# Reading a nanobody interface on a DinB-like protein

The target was a DinB-like domain-containing protein from Bacteroidota, and the sequence used may be one domain of it. The site was mainly a helical face mixing charged and hydrophobic side chains, together with a neighbouring loop.

Target sequence: MNIHSTIKTRENFIKLINDMTLDELNKIPEGFNNNIAWNFGHVIVTQQIICYKLSGQEMLVHDQLVEKYRKGTKPEAPISAKELEELKILSLSTLESFKNDLMAGSFTKYSEYTTSFGVTLKSIHEAVEFNGIHEGMHLGYAMALRKAVRA

Starting nanobody (VHH): QWQLVESGGGLVQAGGSLRLSCTASGFTLEDDIVGWYRQTAGNEREWVAFILTSGFTVYADSVKGRFTISRDNAKNTVYLQMNSLKPEDTAVYYCATPEFDDDGEPALGYYWGQGTPVTVSS

Co-folded model of the target and the binder:
Amino acid sequence: MNIHSTIKTRENFIKLINDMTLDELNKIPEGFNNNIAWNFGHVIVTQQIICYKLSGQEMLVHDQLVEKYRKGTKPEAPISAKELEELKILSLSTLESFKNDLMAGSFTKYSEYTTSFGVTLKSIHEAVEFNGIHEGMHLGYAMALRKAVRA
Amino acid sequence: QWQLVESGGGLVQAGGSLRLSCTASGFTLEDDIVGWYRQTAGNEREWVAFILTSGFTVYADSVKGRFTISRDNAKNTVYLQMNSLKPEDTAVYYCATPEFDDDGEPALGYYWGQGTPVTVSS
């Protein structure tokens, strides 16, 4: 299993974030229900859920972060510069650990899960494949948000 | 004047333990993000561990299970407990914390300490 494209997607997400102000990252433009900061947190948390939690493995993020960014949530308040830095650290550290955990064969069980996209995940292999698509979609959505914020 | 000071480094035999300290003066580390990094000769600094605002800890895979980061807010200090040390842990160890301006904008970079050398002999 190869997560190189997902690593690149997160690096590009960080580049997008680093080129914007905190106010821009927190803005919810007209016609949108979330912001760029939320989408960044969402890809981190979702990867941990579908790869770690559904494999019966302890997640590498705390439950409060999951509750803030999981599917079905929205920005409730602007995030701080400290929170953004925390997300950047977790964005990279979680994938570094995931790469090594995959190489170590740590994912031998999987709780079957049908995504809202209509894909049923039955193994870590299918979760990795779907996660790459999911993170790419959220980066693309963040790029649309950037255009709307700066219009 | 803001300053981070590392201490606790030294010479230790493989399998031994050291506890590094990172103390801030001129500012409070309470609930701040604090990281430990290390640097070997001829290489870039590499991250070792972070303690986040929530108290959540993150470790590089090379040290996971051997190193523990913790904080003591009463002493304005962050620790790195290093157990089961190996010769490849030989490095200068630095603590660092993100720098934020008064405007609450994204981090400008990191404040770094001076470093404390650790040598692990075989």
């Amino acid at each position: 299993m190869n997560i190189h494209s997902t690593i690149k997607t997160r690096e590009n997400f960080i580049k997008l974030i680093n080129d914007m102000t905190l106010d821009e990252l927190n803005k919810i433009p007209e016609g949108f229900n979330n912001n760029i900061a939320w989408n960044f947190g969402h890809v981190i948390v979702t990867q941990q859920i579908i790869c770690y939690k559904l494999s019966g493995q302890e997640m590498l993020v705390h439950d409060q972060l999951v509750e803030k960014y999981r599917k079905g949530t929205k920005p409730e308040a602007p995030i701080s510069a400290k929170e953004l830095e925390e997300l950047k650290i977790l964005s990279l550290s979680t994938l570094e650990s995931f790469k090594n955990d995959l190489m170590a064969g740590s994912f031998t069980k999987y709780s079957e899960y049908t995504t809202s996209f209509g894909v049923t995940l039955k193994s870590i292999h299918e979760a990795v494949e779907f996660n790459g698509i999911h993170e790419g979609m959220h980066l693309g959505y963040a790029m649309a948000l950037r255009k709307a914020v700066r219009a | 004047q803001w300053q981070l000071v590392e201490s606790g480094g030294g010479l230790v035999q493989a399998g031994g333990s050291l506890r590094l300290s990172c103390t801030a003066s001129g500012f409070t580390l309470e609930d701040d993000i604090v990281g430990w990094y290390r640097q070997t000769a001829g290489n870039e600094r590499e991250w070792v561990a972070f303690i986040l605002t929530s108290g959540f800890t993150v470790y590089a895979d090379s040290v996971k299970g051997r190193f523990t980061i913790s904080r003591d807010n009463a002493k304005n200090t962050v620790y790195l407990q290093m157990n089961s040390l190996k010769p490849e842990d030989t490095a200068v160890y630095y603590c660092a914390t993100p720098e934020f301006d008064d405007d609450g904008e994204p981090a400008l970079g990191y404040y770094w300490g001076q470093g404390t050398p650790v040598t692990v002999s075989s």

Every structure and outcome here was computed, and none was measured at the bench. Numbering runs sequentially along each chain rather than by an antibody scheme. Each round applied its swaps to the baseline, the best binder so far, and was judged against it.

## CDR3 at the rim

In round 1, E105→L was superior by the score and became the baseline. The CDR3 glutamate had only grazed target T21, L22 and A81, and leucine still grazed the last two, while binder P106 lost its packing against target L84. No new contact explained the gain, though shedding a charge from a very acidic loop may have helped.

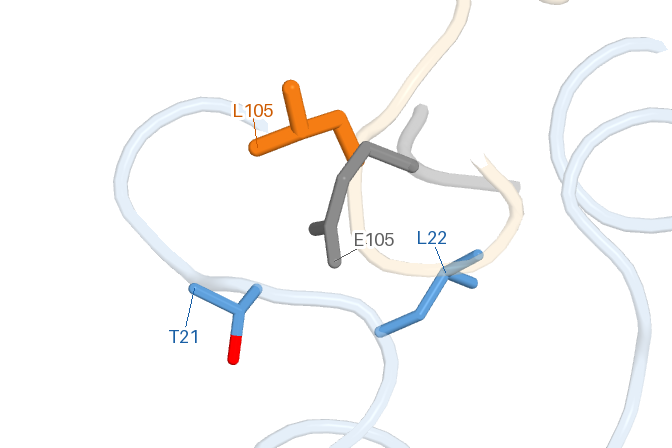
E105→L is shown by target T21 and L22, with the old side chain gray, the new one orange and target residues blue. Dashes in these pictures mark polar contacts in a single prediction; the text follows the consensus of the predictions, so the two can differ.

## Around the helix face

Round 2 paired I33→R with S54→H and was far inferior by the score. In CDR1, I33 had rested against target K82, E85 and E86, while S54 in CDR2 had skimmed target H62 and E86. The variant could not be placed reliably. Arginine might seem suited to two glutamates, but it may have fitted poorly here, and the histidine could also have contributed.

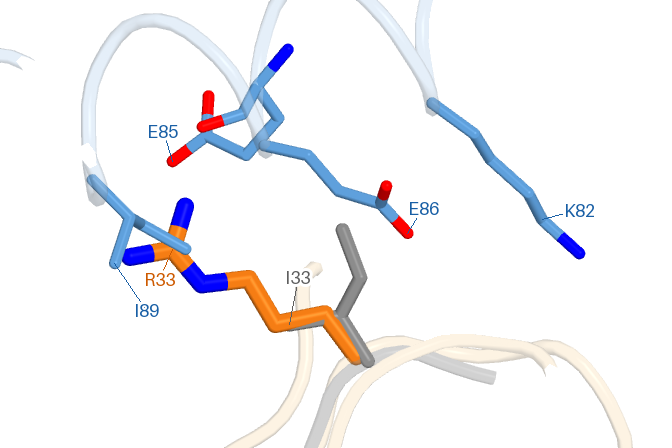
I33→R is laid onto the earlier pose by target K82, E85, E86 and I89.

Y110→S, in round 3, proved far inferior. The CDR3 tyrosine had both lain against target E85 and hydrogen-bonded to it, and with serine the binding mode became uncertain. Serine kept a hydroxyl but probably lacked the reach and surface of the ring.

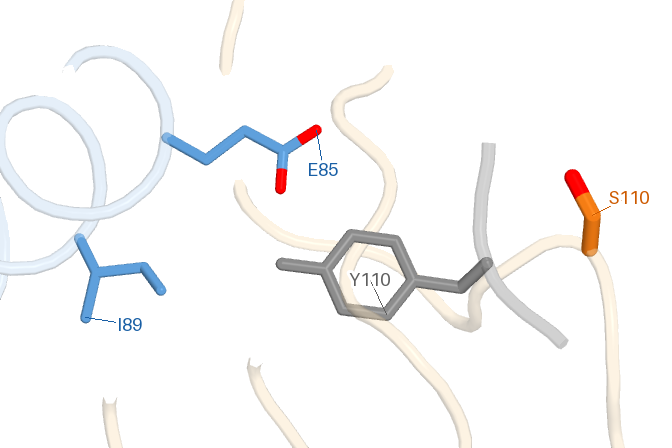
Y110→S appears with target E85 and I89.

Round 4 combined L52→K with F100→Y, and the score rated it far inferior. L52 in CDR2 had nestled against target E86 and L90, and F100 in CDR3 against target A81, K82 and E85. No dependable complex emerged. Each swap brought a polar group into a packed position, where losing water is costly, but their effects could not be separated.

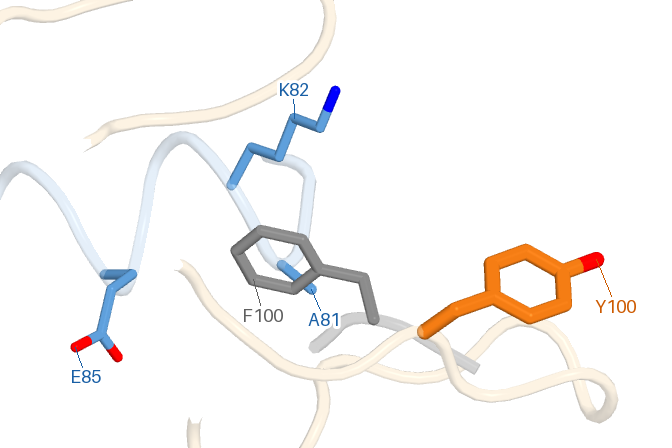
F100→Y is overlaid on the earlier pose near target A81, K82 and E85.

F50→N with L105→I gave an inferior design in round 5. Asparagine kept the contact that F50 in CDR2 had made with target I89, while isoleucine brushed target A81 but no longer L22. A small amide was plausibly a poorer partner for that hydrophobic target residue than an aromatic ring, although neither swap was tested alone.

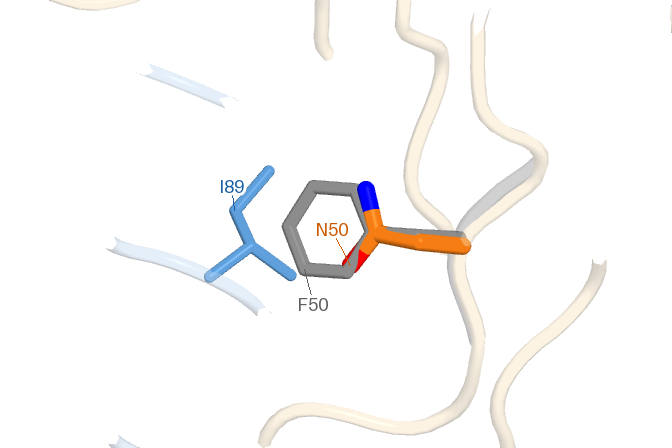
F50→N is drawn beside target I89.

In round 6, Y59→S and Y110→N together were far inferior. Binder position 59 had no lasting target contact before or after. Asparagine at 110 kept neither the hydrogen bond nor the packing with target E85, which agreed with round 3 in suggesting that a short polar side chain could not stand in for tyrosine.

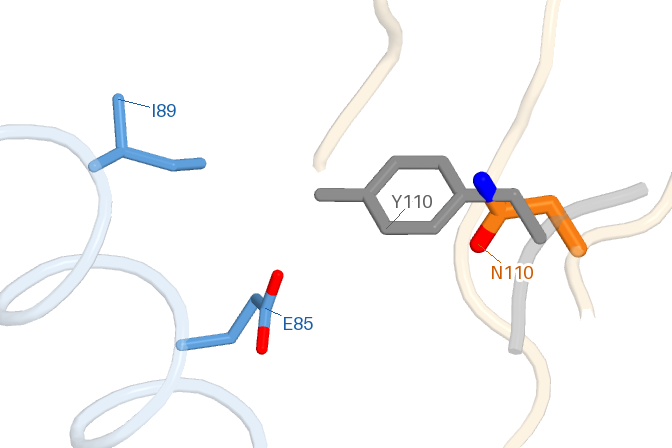
Y110→N is shown with target E85 and I89.

Round 7 joined V58→I to the reversal L105→E and came out far inferior by the score. Both old contacts had been light, binder V58 with target L90 and S93, and binder L105 with target L22 and A81, yet the variant had no trustworthy placement. Round 1 had favoured leucine over glutamate, but such faint contacts did not explain so large a drop.

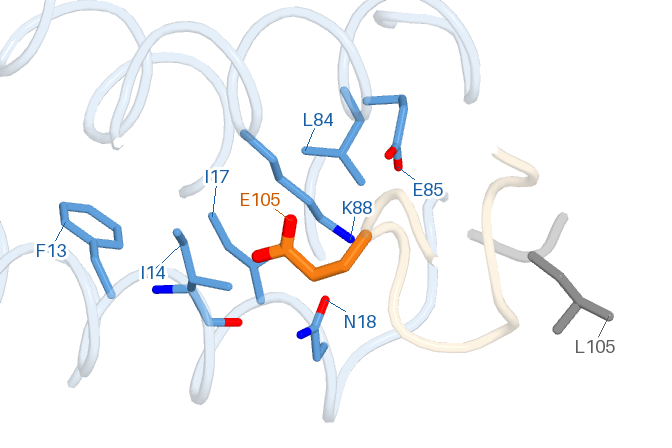
L105→E is laid onto the earlier pose among target F13, I14, I17, N18, L84, E85 and K88.

I33→K and F100→Y, in round 8, were also far inferior. The original side chains had together covered target A81, K82, E85 and E86, and their replacements left the pose unresolved. As in round 2, offering a positive charge to the target glutamates did not rescue the design, though a second swap again clouded the cause.

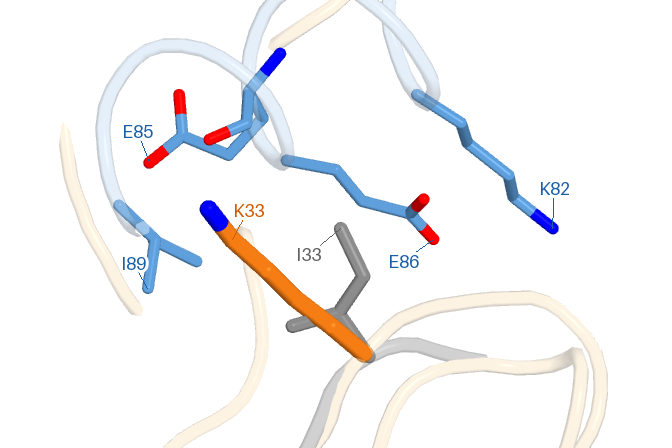
I33→K is superimposed on the earlier pose with target K82, E85, E86 and I89.

## The target loop and the start of the helix

Round 9 tried F56→P alone, with a far inferior result. This CDR2 ring had lain across target loop residues L60, V61 and H62, and without it no convincing complex was predicted. Proline removed a broad hydrophobic surface and may also have distorted the CDR2 backbone.

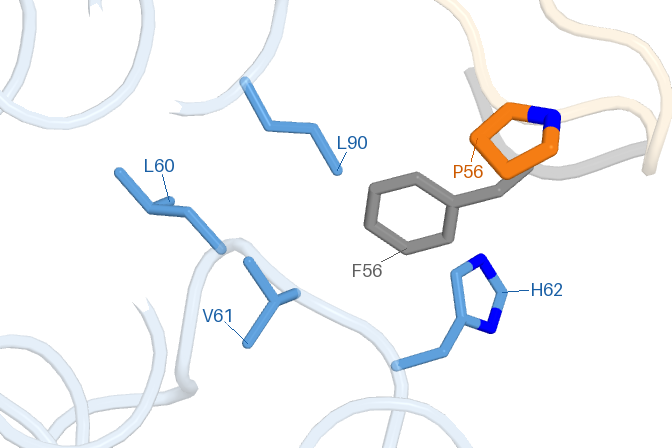
F56→P appears beside target L60, V61, H62 and L90.

The score judged F100→G inferior in round 10. Where the ring had covered target A81, K82 and E85, glycine merely brushed K82. Other CDR3 contacts shifted: binder G104 gained a backbone hydrogen bond with target L22, binder P106 and L108 met target M20 and A81 respectively, and binder P98 lost target E85. The added contacts apparently did not repay the losses.

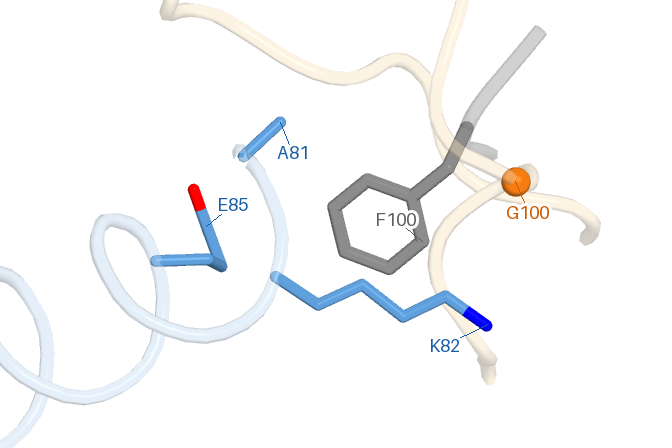
F100→G is shown with target A81, K82 and E85.

In round 11, S54→G was about level by the score, so the baseline kept serine. Its faint contacts with target H62 and E86 disappeared with glycine, suggesting that this side chain contributed little.

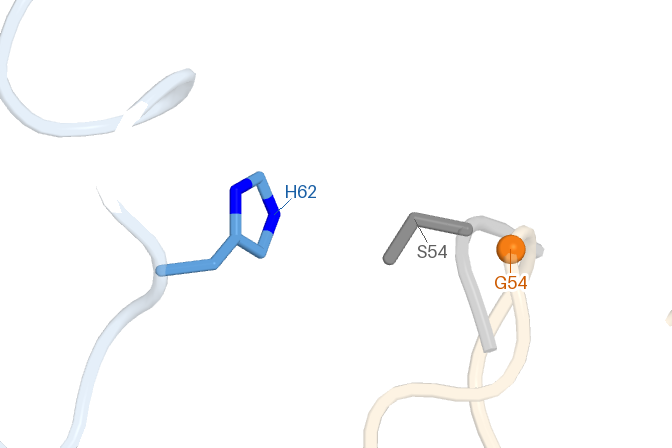
S54→G is drawn near target H62.

## CDR1 and CDR2 on the helix

L52→D with G104→A was far inferior in round 12. Binder L52 had leaned on target E86 and L90, while G104 had only skirted target L22, and the variant's position could not be established. Aspartate beside the target glutamate would be expected to repel it, though alanine might also have restricted the CDR3 backbone.

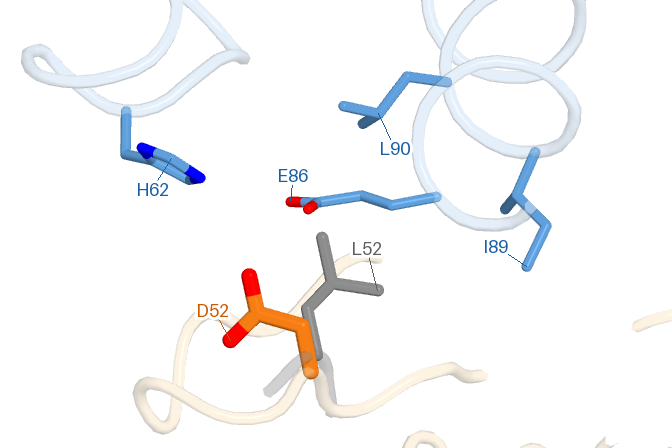
L52→D appears with target H62, E86, I89 and L90.

Round 13 tested I33→Y by itself, and it was far inferior. Isoleucine's fit against target K82, E85 and E86 gave way to an uncertain pose. This time position 33 alone was responsible, perhaps because the surface suited a compact, branched shape.

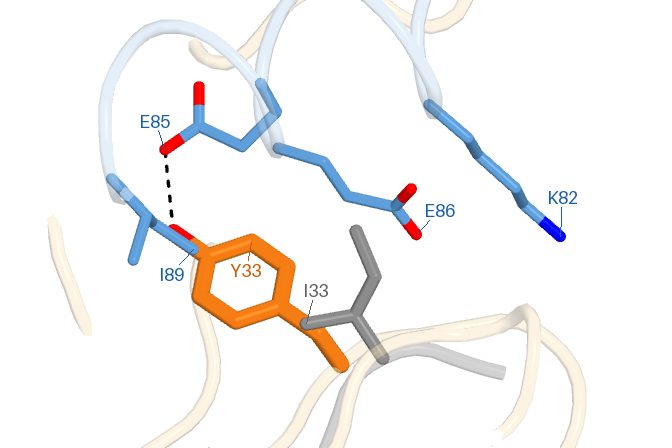
I33→Y is shown against target K82, E85, E86 and I89.

By the score, L52→V in round 14 was far inferior too. Valine stayed hydrophobic and was only one carbon smaller, yet no reliable arrangement remained. Leucine's reach toward target E86 and L90 therefore seemed to matter as well as its nonpolar character.

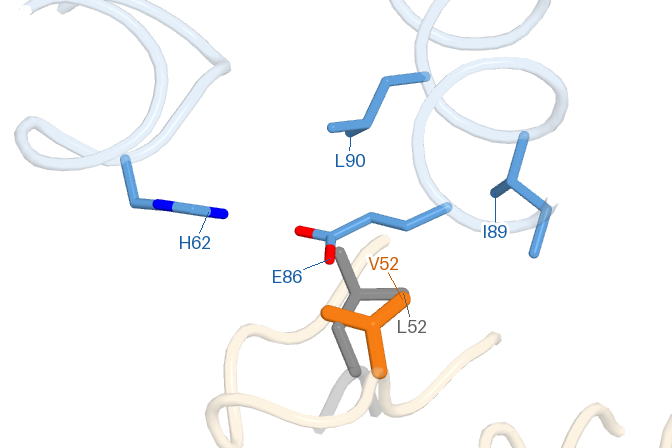
L52→V is drawn with target H62, E86, I89 and L90.

## CDR1 and CDR3 at the helix tip

Round 15 brought D32→E and E99→I, a pair that was superior by the score and carried forward. Binder position 32 kept its salt bridge with target K82, and position 99 had no persistent target contact in either form. Elsewhere, binder D31 gained a backbone hydrogen bond to target K82, and binder G104 bonded backbone to backbone with target L22. The longer acid or a subtly reshaped CDR3 could have helped, but neither swap was isolated.

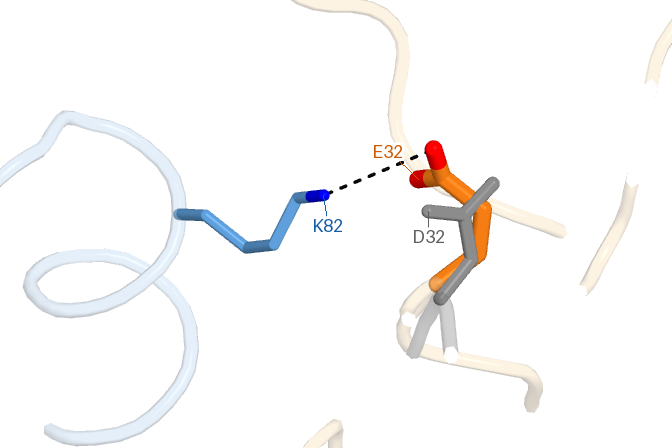
D32→E is shown beside target K82.

P106→L, in round 16, was far superior and became the baseline. Proline had glanced off target I17, M20 and K88, whereas leucine lightly met target A81. Binder G104 switched its backbone hydrogen bond from target L22 to A81, and binder F100 lost its contact with target E85. Since leucine itself touched so little, the gain may have come from lifting proline's backbone constraint and letting CDR3 settle differently.

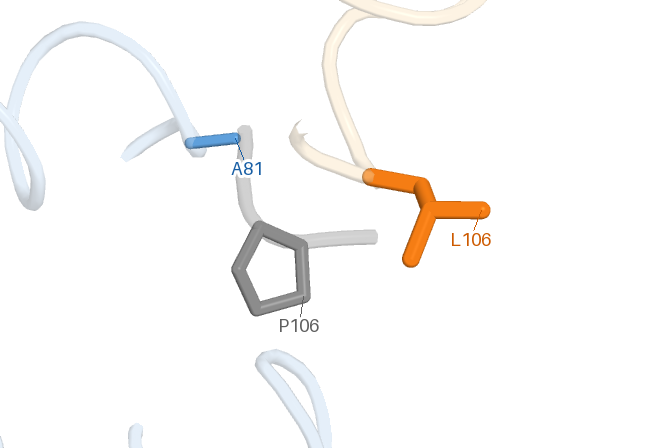
P106→L appears near target A81, with the old binder laid onto the new pose.

In round 17, I33→L was inferior by the score and was not kept. Leucine retained target E85 and E86 but exchanged K82 for I89. Binder D31 also lost its hydrogen bond to target K82, and binder P98 its packing with target E85. Merely moving a side-chain branch seemed enough to unsettle contacts in two loops.

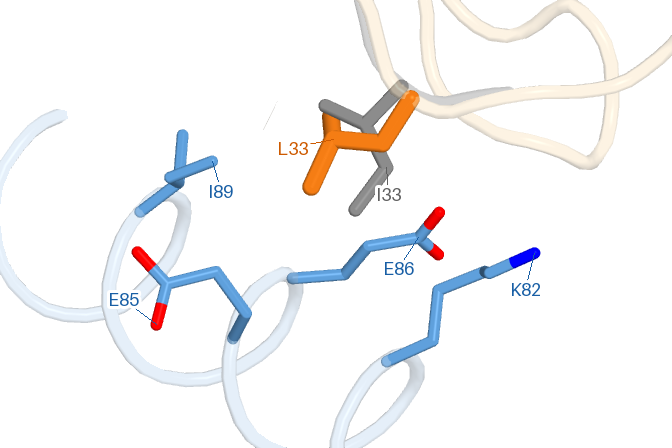
I33→L is shown with target K82, E85, E86 and I89.

## The whole interface

The best design was the baseline from round 16, carrying D32→E, E99→I, E105→L and P106→L. It was far superior to the start by the score, and its interface was predicted with confidence.

Final sequence: QWQLVESGGGLVQAGGSLRLSCTASGFTLEDEIVGWYRQTAGNEREWVAFILTSGFTVYADSVKGRFTISRDNAKNTVYLQMNSLKPEDTAVYYCATPIFDDDGLLALGYYWGQGTPVTVSS

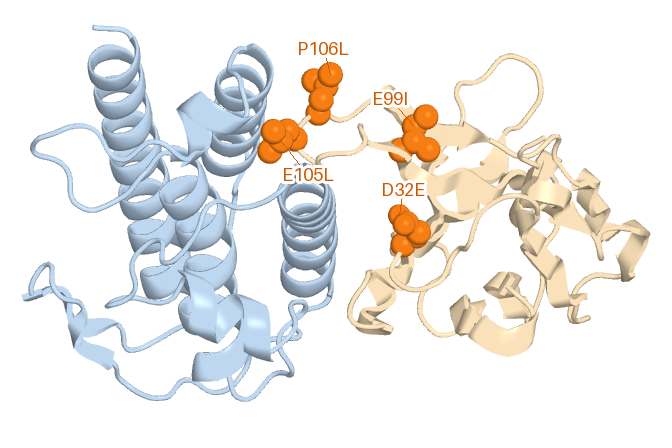
The final complex shows the target in pale blue and the binder in pale orange, with side chains that differ from the start as orange spheres.

The predictions favoured closely fitted hydrophobic and aromatic side chains, even against the helix's charged residues. In the binder, that meant isoleucine at 33 over target K82, E85 and E86, leucine at 52 against target E86 and L90, and tyrosine at 110 bonded to target E85. Phenylalanine suited position 56 on the target loop, position 100 by target A81 and K82, and less certainly position 50 on target I89.

Polar contacts surrounded this centre: an acid at binder 32 paired with target K82, and backbone bonds came from D31 and G104. Binder T53 bonded to target E86, while framework W47, D61 and K64 met the target stretch from S93 to N100, though these four were never varied. At the CDR3 rim, the predictions preferred leucine to glutamate at 105 and to proline at 106. They disfavoured replacing the contacting rings with small residues, and every variant that altered 33 or 52, whether in charge, size or branching.